Nanobody Substitutions at the Binding Site of a RelE/ParE Family Toxin

The target is a type II toxin-antitoxin system toxin of the RelE/ParE family from Actinomycetes, and the sequence used may be one domain of it. The binder is a nanobody of 112 residues. Both chains are numbered sequentially, so the nanobody numbers do not follow an antibody scheme.

Target sequence: MTPKKGLVARPLKSSEFAIEHVTSQAVTGWRDIVATQKSSAADAWNRLTKAPNQSDPKCHQLKGQLATIVRDGVEHDQWQYELSGGARIWFYIEGGTVKIVHVFTRHPNQTK

Starting nanobody sequence: EVQLVESGGGLVQAGGSLRLSCVASGITISGHLVAWYRQPPGNERDWVATIKESDAEYADSVKGRFTVSRDNAKNTLYLQMNSLEPEDTATYYCWDLDADIWGQGTLVTVSS

Folding the sequences together gives this model.
């Protein structure tokens, strides 16, 4: 059996977080930012795999009622990562995995 | 059966107002993160607004014109749309993020 040739996937270090989209919107939203904002999507991937839970201007826990999210009856801290261009990812962390729940994409035609 | 049902769409002149409703059945949306999306004809779905309890976030294109709210006693999400523009023409969907359930949509047409 001949091994397949193809693009080489980036492996994760043992110290890095996996990333998983866990809602139907997150699937389509992530696909859209990868297709339309490749460099910003790569920056988001790099940040979320390395330090998703360190606060700074681009990545922080949300405030107020939005600071938490309930998934399958379990309450989690809800975080936001802001991409260049103003797209945003909302996520929580569970078991070494970043769980993306909501991706706010910006289409190229949006001017407002 | 779990479902979300939008209503209140229709034809309106630019500058006008509409209020959309999304009634949930089979689940309780209190405490859930719920959102409005819209799909313009021939385009992908765009985020409009997200709310958890009284804390809301809005897309830049609708800030100051649209207000999302909820009535937990009626298990209903609302979108008040003021100062409507032709670019707001779309099918509007509600989404319960916690349950990952979408409504069927209600069409809003804004004439110039």
């Amino acid at each position: 059996m001949t091994p397949k040739k193809g693009l080489v996937a980036r492996p994760l270090k043992s110290s890095e977080f996996a990333i998983e989209h866990v809602t139907s919107q997150a699937v389509t939203g992530w696909r859209d930012i990868v297709a339309t904002q490749k460099s910003s999507a790569a920056d988001a991937w790099n940040r979320l795999t390395k330090a998703p839970n360190q606060s700074d201007p681009k990545c922080h826990q949300l405030k107020g009622q939005l600071a938490t999210i309930v998934r399958d009856g379990v309450e989690h801290d809800q975080w936001q990562y802001e991409l260049s261009g103003g797209a945003r990812i909302w996520f929580y962390i569970e078991g070494g995995t970043v769980k993306i729940v909501h991706v706010f994409t910006r289409h190229p035609n949006q001017t407002k | 059966e779990v479902q979300l049902v939008e209503s209140g769409g229709g034809l309106v002149q630019a500058g006008g107002s509409l209020r959309l409703s999304c009634v949930a059945s089979g689940i309780t949306i209190s405490g859930h993160l719920v959102a409005w999306y819209r799909q313009p004809p021939g385009n992908e779905r765009d985020w409009v607004a997200t709310i958890k309890e009284s804390d809301a976030e809005y897309a830049d294109s609708v800030k100051g014109r649209f207000t999302v709210s909820r009535d937990n006693a009626k298990n209903t999400l609302y979108l008040q749309m003021n100062s409507l523009e032709p670019e707001d023409t779309a099918t509007y969907y509600c989404w319960d993020l916690d349950a990952d359930i979408w409504g069927q949509g209600t069409l809003v047409t804004v004439s110039s």

The site on the target combines helix and strand surfaces. Target residues S24, Q25, Q65 and L66 lie in helices, T68, R71, R88, W90, V101, H102 and F104 lie in strands, and T23 lies in a loop. In the starting model, binder CDR2 covers Q65, T68, R88 and W90, while CDR3 reaches T23, S24, R71, V101 and H102. Binder framework residues Y37, W47 and W102 add contacts at Q25, H102, R88, F104 and S24. All structures and all effects on binding come from a structure prediction model; nothing here is measured. Each mutant is compared with the baseline, the best design so far.

1. Adding T50Y + K52Q + W95L to the binder should make binding much weaker, by prediction, and the baseline is kept. In the baseline, CDR2 residue T50 packs against target W90 and H102, K52 hydrogen-bonds to T68 and to the backbone of Q65 and T68, and CDR3 residue W95 packs against T23, Q25 and H102. The mutant has no reliably placed interface. Leucine lacks the aromatic surface of W95, a possible factor, but the three substitutions are not separated.

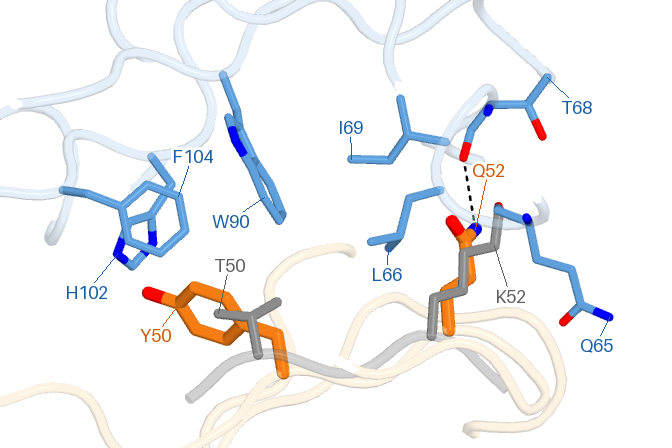
Close-up of K52Q and T50Y, with the old side chains in gray, the new ones in orange, and target residues Q65, L66, T68, I69, W90, H102 and F104 in blue. Throughout, dashed lines are the polar contacts of just the one model drawn; some don't hold up in repeat predictions, and the text doesn't count them.

2. In the presence of K52N, binding to the target appears greatly diminished in the prediction, so the baseline is unchanged. K52 is the CDR2 lysine that packs on Q65 and bonds to T68 and to the backbone of Q65 and T68. The model does not settle on a position for N52. Asparagine is shorter and uncharged, and probably cannot replace the lysine's reach.

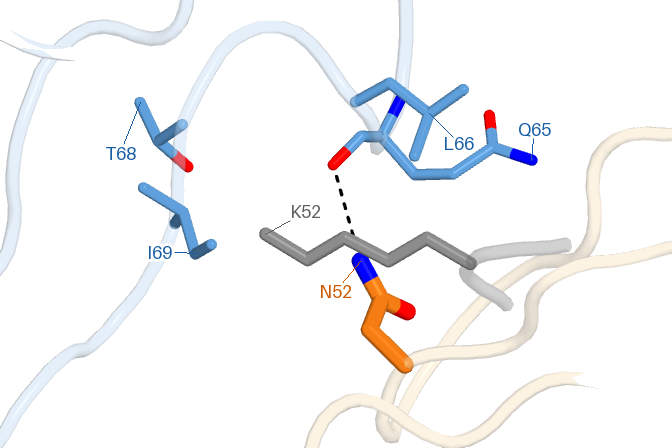
Close-up of K52N, with target residues Q65, L66, T68 and I69.

3. For binding to the target, K52S is predicted to be harmful, and the baseline stands. S52 still packs on Q65, but the lysine's hydrogen bonds to Q65 and T68 are gone. Neighboring S54 gains a backbone hydrogen bond to Q65, while W47 and E57 both lose their contacts with R88. The short serine side chain is probably unable to span to T68. The contacts do not explain why this loss is smaller than that of K52N.

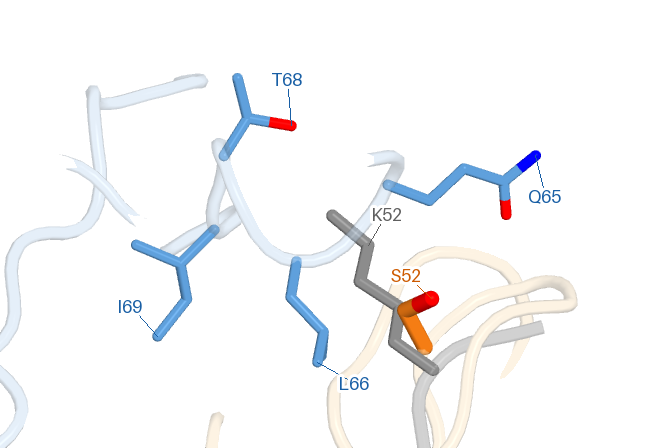
Close-up of K52S, with target residues Q65, L66, T68 and I69.

4. Adding D98K to the binder should make binding weaker, according to the model, and the baseline is retained. D98 sits in CDR3, where its backbone, not its side chain, hydrogen-bonds to target R71. K98 has no dependable placement in the mutant. A likely reason is charge: the substitution brings a second positive side chain close to R71.

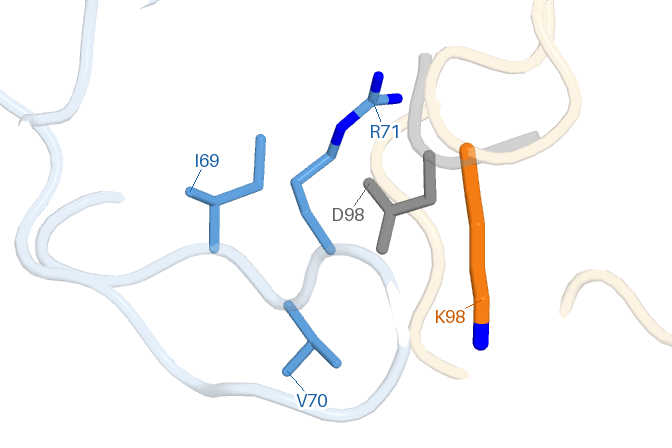
Close-up of D98K, with target residues I69, V70 and R71.

5. In the presence of Y58F, binding to the target appears unaffected in the prediction, and the baseline is kept. Y58 lies at the edge of CDR2, only just within reach of target R88, and F58 makes no lasting contact. The hydroxyl group therefore seems dispensable. Elsewhere, T50 loses its packing on H102, and L97 loses T23 and V101; the contacts do not show why these losses carry no predicted cost.

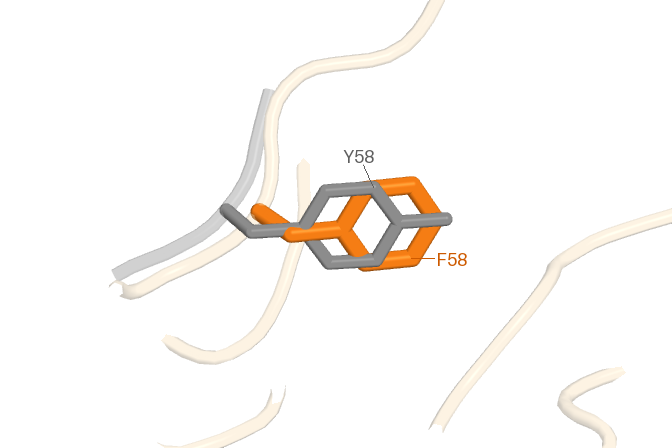
Close-up of Y58F, where no target residue is close enough to be drawn.

6. For binding to the target, D100S is predicted to be very harmful, so the baseline remains. D100, in CDR3, packs on T23 and S24 and hydrogen-bonds to both the side chain and the backbone of S24. With S100, no trustworthy arrangement of the interface emerges. Serine is polar but smaller and uncharged, and it apparently cannot stand in for the aspartate.

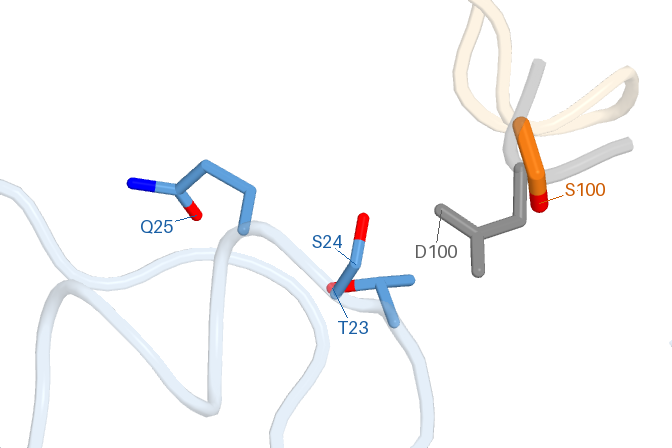
Close-up of D100S, with target residues T23, S24 and Q25.

7. Adding L33F + D98E + D100Y to the binder should make binding much weaker, by prediction, and the baseline is unchanged. L33, in CDR1, packs on W90, D98 makes its backbone bond to R71, and D100 holds S24. None of the three new residues is placed with confidence. Tyrosine removes the acidic group at position 100, which may contribute, but the mutant does not isolate that effect.

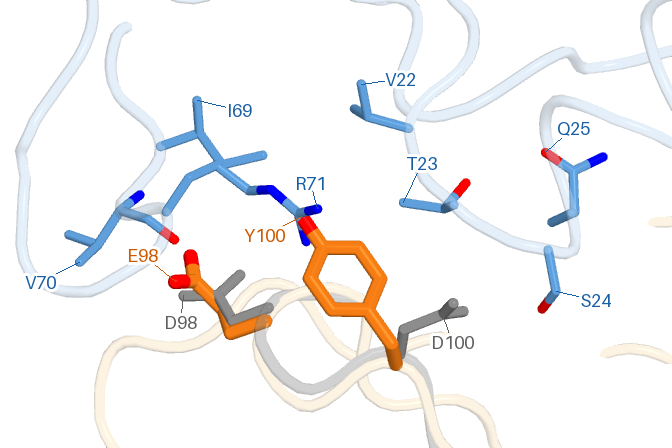
Close-up of D100Y and D98E, with the mutant laid onto the baseline's pose and target residues V22, T23, S24, Q25, I69, V70 and R71.

8. In the presence of D98G, binding to the target appears enhanced in the prediction, and this mutant becomes the baseline. G98 lies close to V70, R71 and D72 but makes only marginal contact, and the backbone hydrogen bond to R71 is lost. H32 now packs on V70, E57 on L66 and L97 on R71, while W47 loses R88, T50 loses H102 and L97 loses T23. The smaller residue may let the surrounding binder residues settle differently against the target.

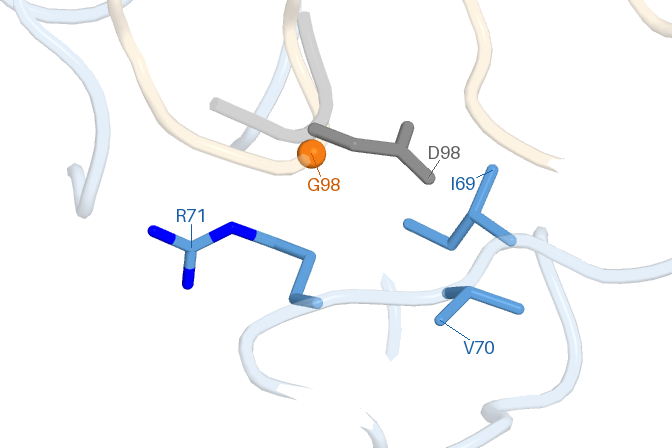
Close-up of D98G, with target residues I69, V70 and R71.

9. For binding to the target, E57Y is predicted to be harmful, and the D98G baseline stands. E57, in CDR2, forms a salt bridge with target R88 and packs on L66 and W90. Y57 keeps both packing contacts but has no charge to pair with R88. Loss of the salt bridge is the likely reason.

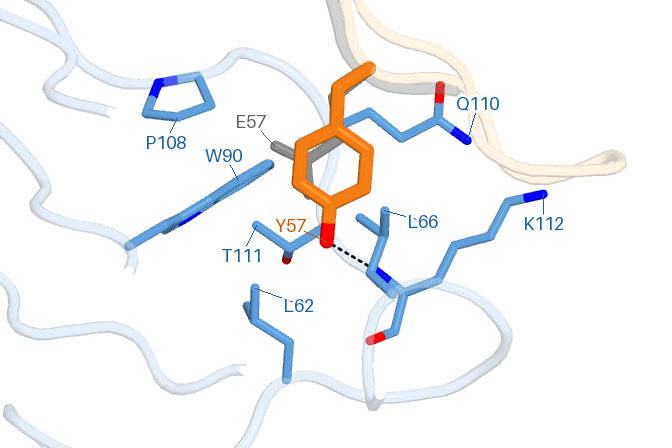
Close-up of E57Y, with target residues L62, L66, W90, P108, Q110, T111 and K112.

10. Adding E53R to the binder should make binding weaker, according to the model, and the baseline is retained. E53 sits in CDR2 and packs on target Q65. R53 keeps that packing and adds a hydrogen bond to the same residue. The listed contacts therefore do not explain the loss; an extra hydrogen bond does not guarantee a better interface.

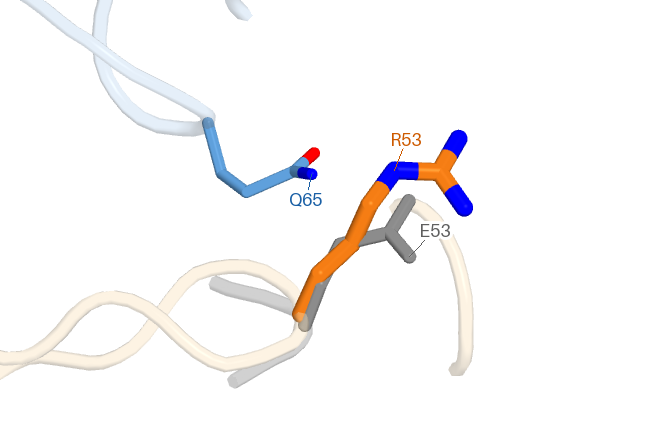
Close-up of E53R, with target residue Q65.

11. In the presence of E57K + W95S + D100N, binding to the target appears greatly diminished in the prediction, so the baseline is unchanged. The baseline pairs E57 with R88, packs W95 on T23, Q25 and H102, and bonds D100 to S24. The mutant's interface cannot be placed reliably. K57 would set like charges together at R88, a plausible contributor, though the three effects remain entangled.

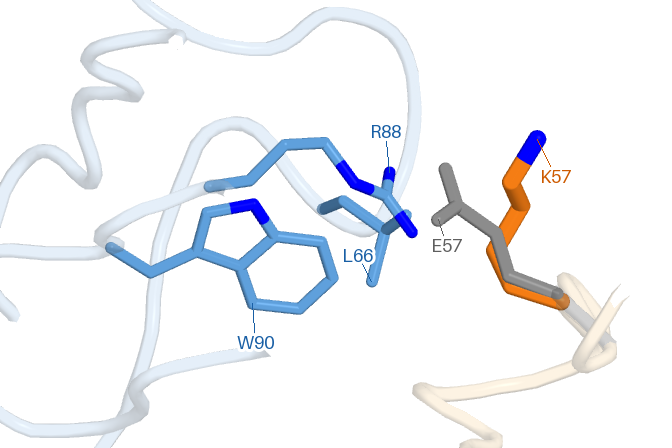
Close-up of E57K, with the mutant laid onto the baseline's pose and target residues L66, R88 and W90.

12. For binding to the target, E53K + G98D + D100E is predicted to be very harmful, and the baseline stays. E53 packs on Q65, G98 lies beside V70, R71 and D72, and D100 bonds to S24. The new side chains have no well-defined positions. G98D only restores the starting residue, so K53, E100 or both probably add to the loss. E100 keeps the negative charge on a longer side chain, but its own effect is not isolated.

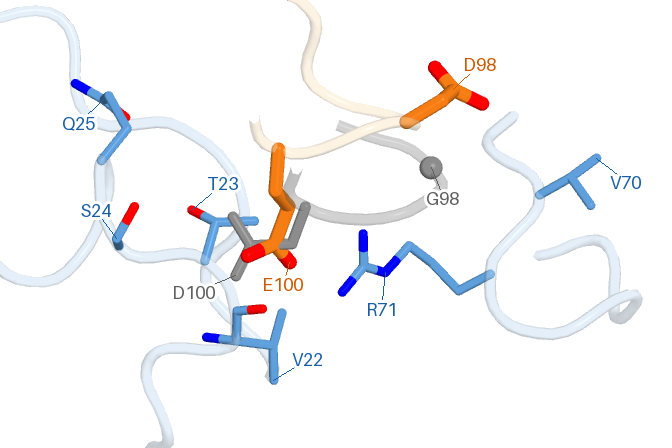
Close-up of D100E and G98D, with target residues V22, T23, S24, Q25, V70 and R71.

13. Adding T50S + E53K + W95R to the binder should make binding much weaker, by prediction, and the baseline is kept. T50 packs on W90, E53 on Q65, and W95 on T23, Q25 and H102. The model gives no firm position for any of the replacements. Arginine is large but not aromatic, so it may be a poor substitute for W95; the shared result cannot be assigned to it alone.

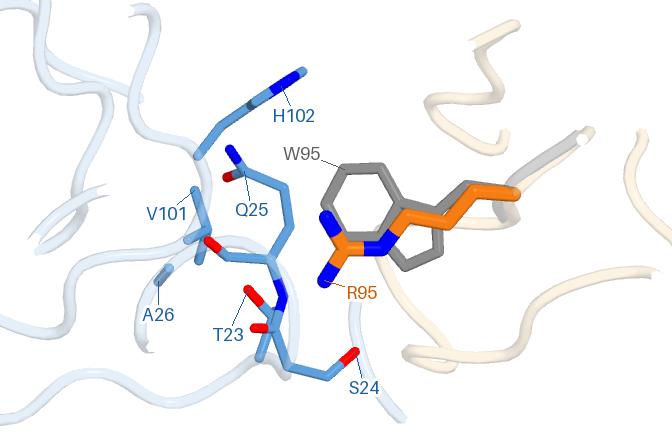
Close-up of W95R, with the mutant laid onto the baseline's pose and target residues T23, S24, Q25, A26, V101 and H102.

14. In the presence of S54T + W95Y + L97V, binding to the target appears enhanced in the prediction, and this mutant becomes the baseline. T54, like S54, only grazes Q65. Y95 keeps the packing on Q25 but gives up T23 and H102, and V97 keeps V101 and H102 but gives up R71. D55 gains packing on L66, G98 gains a backbone hydrogen bond to R71, and H32 loses V70. These mixed changes do not explain the gain or show which substitution provides it.

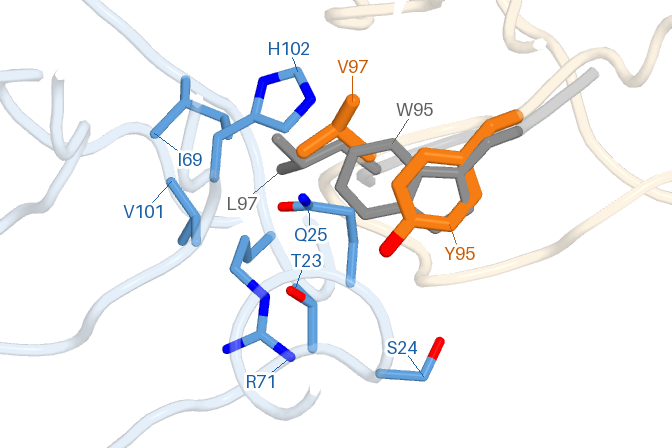
Close-up of L97V and W95Y, with target residues T23, S24, Q25, I69, R71, V101 and H102.

15. For binding to the target, A35P + T50N + Y95W is predicted to be harmful, and the baseline from the previous paragraph stands. P35, in CDR1, now packs on H102, N50 still packs on W90, and W95 regains T23 and H102 while keeping Q25. K52 also gains L66 and V97 gains I69, against losses of L33 on I69 and V97 on H102. The contacts do not account for the weaker prediction, and no single substitution can be blamed.

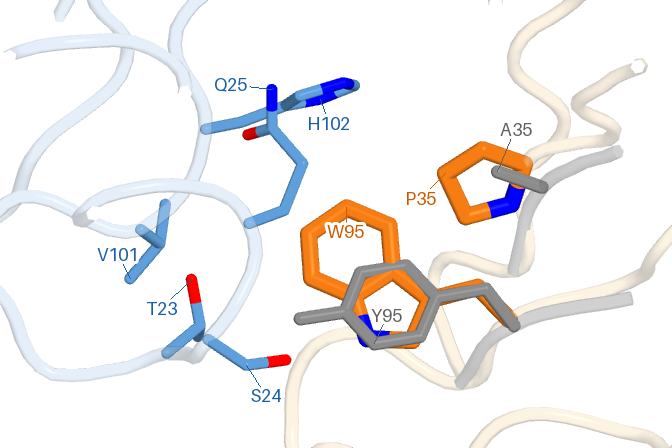
Close-up of Y95W and A35P, with target residues T23, S24, Q25, V101 and H102.

16. Adding L33F + Y58K + Y95H to the binder should make binding much weaker, according to the model, and the baseline is retained. L33 packs on I69 and W90, Y58 has no stable target contact, and Y95 packs on Q25. All three replacements lack a credible placement. The bulkier F33 may fit poorly beside I69 and W90, but the other two substitutions could matter as much.

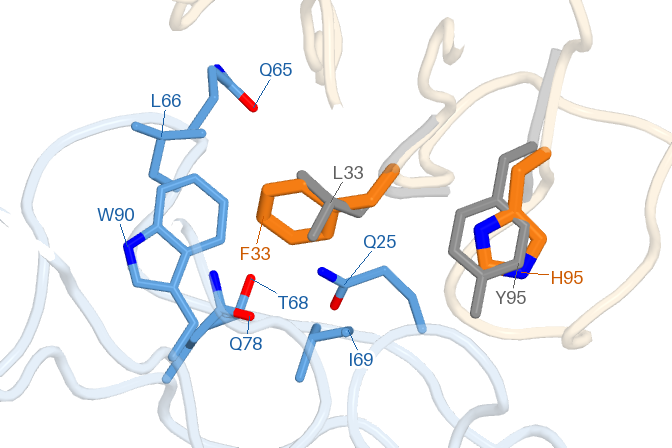
Close-up of L33F and Y95H, with target residues Q25, Q65, L66, T68, I69, Q78 and W90.

17. In the presence of D55V + A59D + Y95F, binding to the target appears diminished in the prediction, so the baseline is unchanged. D55, in CDR2, packs on Q65 and L66, and its side chain bonds to the backbone of Q65. V55 keeps the packing and forms a backbone hydrogen bond to Q65, but its nonpolar side chain cannot hydrogen-bond, a possible reason for the loss. F95 still packs on Q25, and D59 touches nothing steadily. Y37 gains H102 and T54 gains hydrogen bonds to Q65, yet the prediction is still weaker.

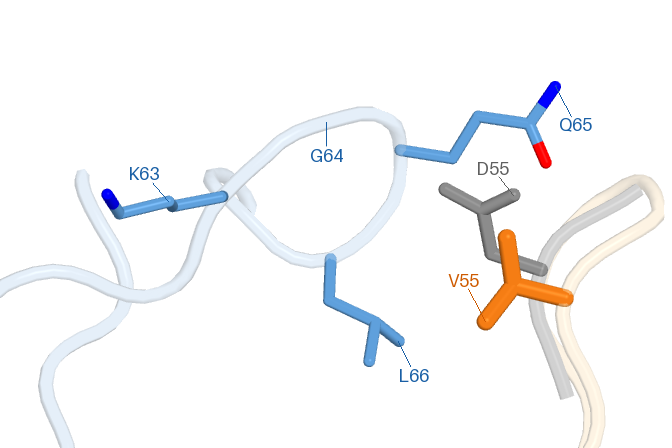
Close-up of D55V, with target residues K63, G64, Q65 and L66.

18. For binding to the target, L33I + D55T + Y95W is predicted to be beneficial, and this mutant becomes the baseline. I33 keeps I69 but loses W90. T55 packs on Q65 and L66 and hydrogen-bonds to Q65 through both side chain and backbone. W95 packs on T23, Q25 and H102. K52 also gains L66, while E53 and T54 gain hydrogen bonds to Q65; E57 loses its packing on L66 and W90, and V97 loses V101. The denser polar contact around Q65 may help, but the three substitutions are not separated.

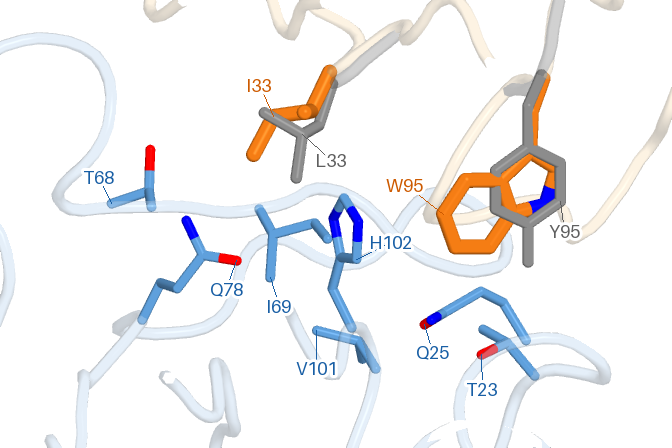
Close-up of L33I and Y95W, with target residues T23, Q25, T68, I69, Q78, V101 and H102.

19. Adding D100N to the binder should make binding much weaker, by prediction, and the baseline is kept. D100 still packs on T23 and S24 and bonds to the side chain and backbone of S24. N100 is not placed with any certainty. Asparagine is close to aspartate in size and also polar, so the missing negative charge is the likely reason.

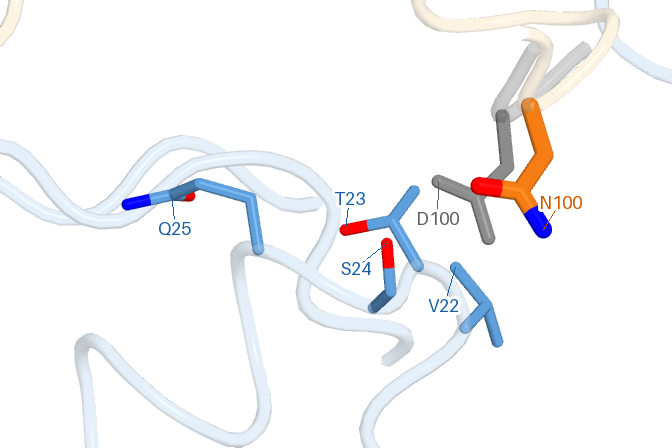
Close-up of D100N, with the mutant laid onto the baseline's pose and target residues V22, T23, S24 and Q25.

The best design overall is the L33I + D55T + Y95W mutant. Relative to the start it carries L33I, S54T, D55T, L97V and D98G, with tryptophan back at position 95. Its predicted binding is far stronger than that of the starting nanobody, and its interface is modelled with confidence.

Final nanobody sequence: EVQLVESGGGLVQAGGSLRLSCVASGITISGHIVAWYRQPPGNERDWVATIKETTAEYADSVKGRFTVSRDNAKNTLYLQMNSLEPEDTATYYCWDVGADIWGQGTLVTVSS

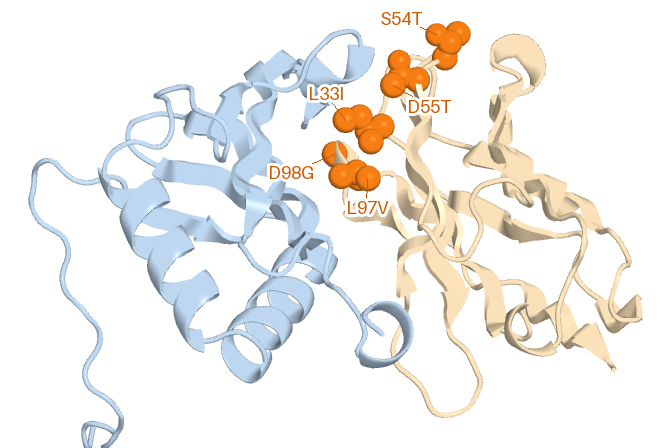
The whole final complex, with the target in pale blue, the binder in pale orange, and the side chains that differ from the start shown as orange spheres.

The predictions favor a binder that anchors both edges of this site with charged side chains. At the T23–S24 edge, position 100 needs aspartate: serine and asparagine each cause a large predicted loss on their own, and glutamate and tyrosine appear only in failing combinations. At the Q65–T68 edge, position 52 needs lysine, since serine and asparagine both weaken the prediction. Position 57 favors glutamate opposite R88; tyrosine keeps the packing but not the charge pairing.

Between these anchors, the predictions favor a large aromatic at position 95. Tryptophan and tyrosine both occur in improved designs, and tryptophan reaches more of T23, Q25 and H102, but no substitution there is tested alone. Isoleucine at 33 and valine at 97 suit the nonpolar parts of the site, with the same doubt. Threonine at 54 and 55 accompanies gains near Q65, again only in combination. Glycine is favored at 98, where the useful contact with R71 comes from the backbone, and lysine should be avoided there.

The predictions also advise against arginine at 53, even though it gains a hydrogen bond, and give reason for caution with lysine at that position. At 58, losing the tyrosine hydroxyl makes no predicted difference. Proline at 35 and aspartate at 59 appear only in weaker combinations, so their own effects remain open. Across the site, keeping the charged anchors matters more in these predictions than adding contacts.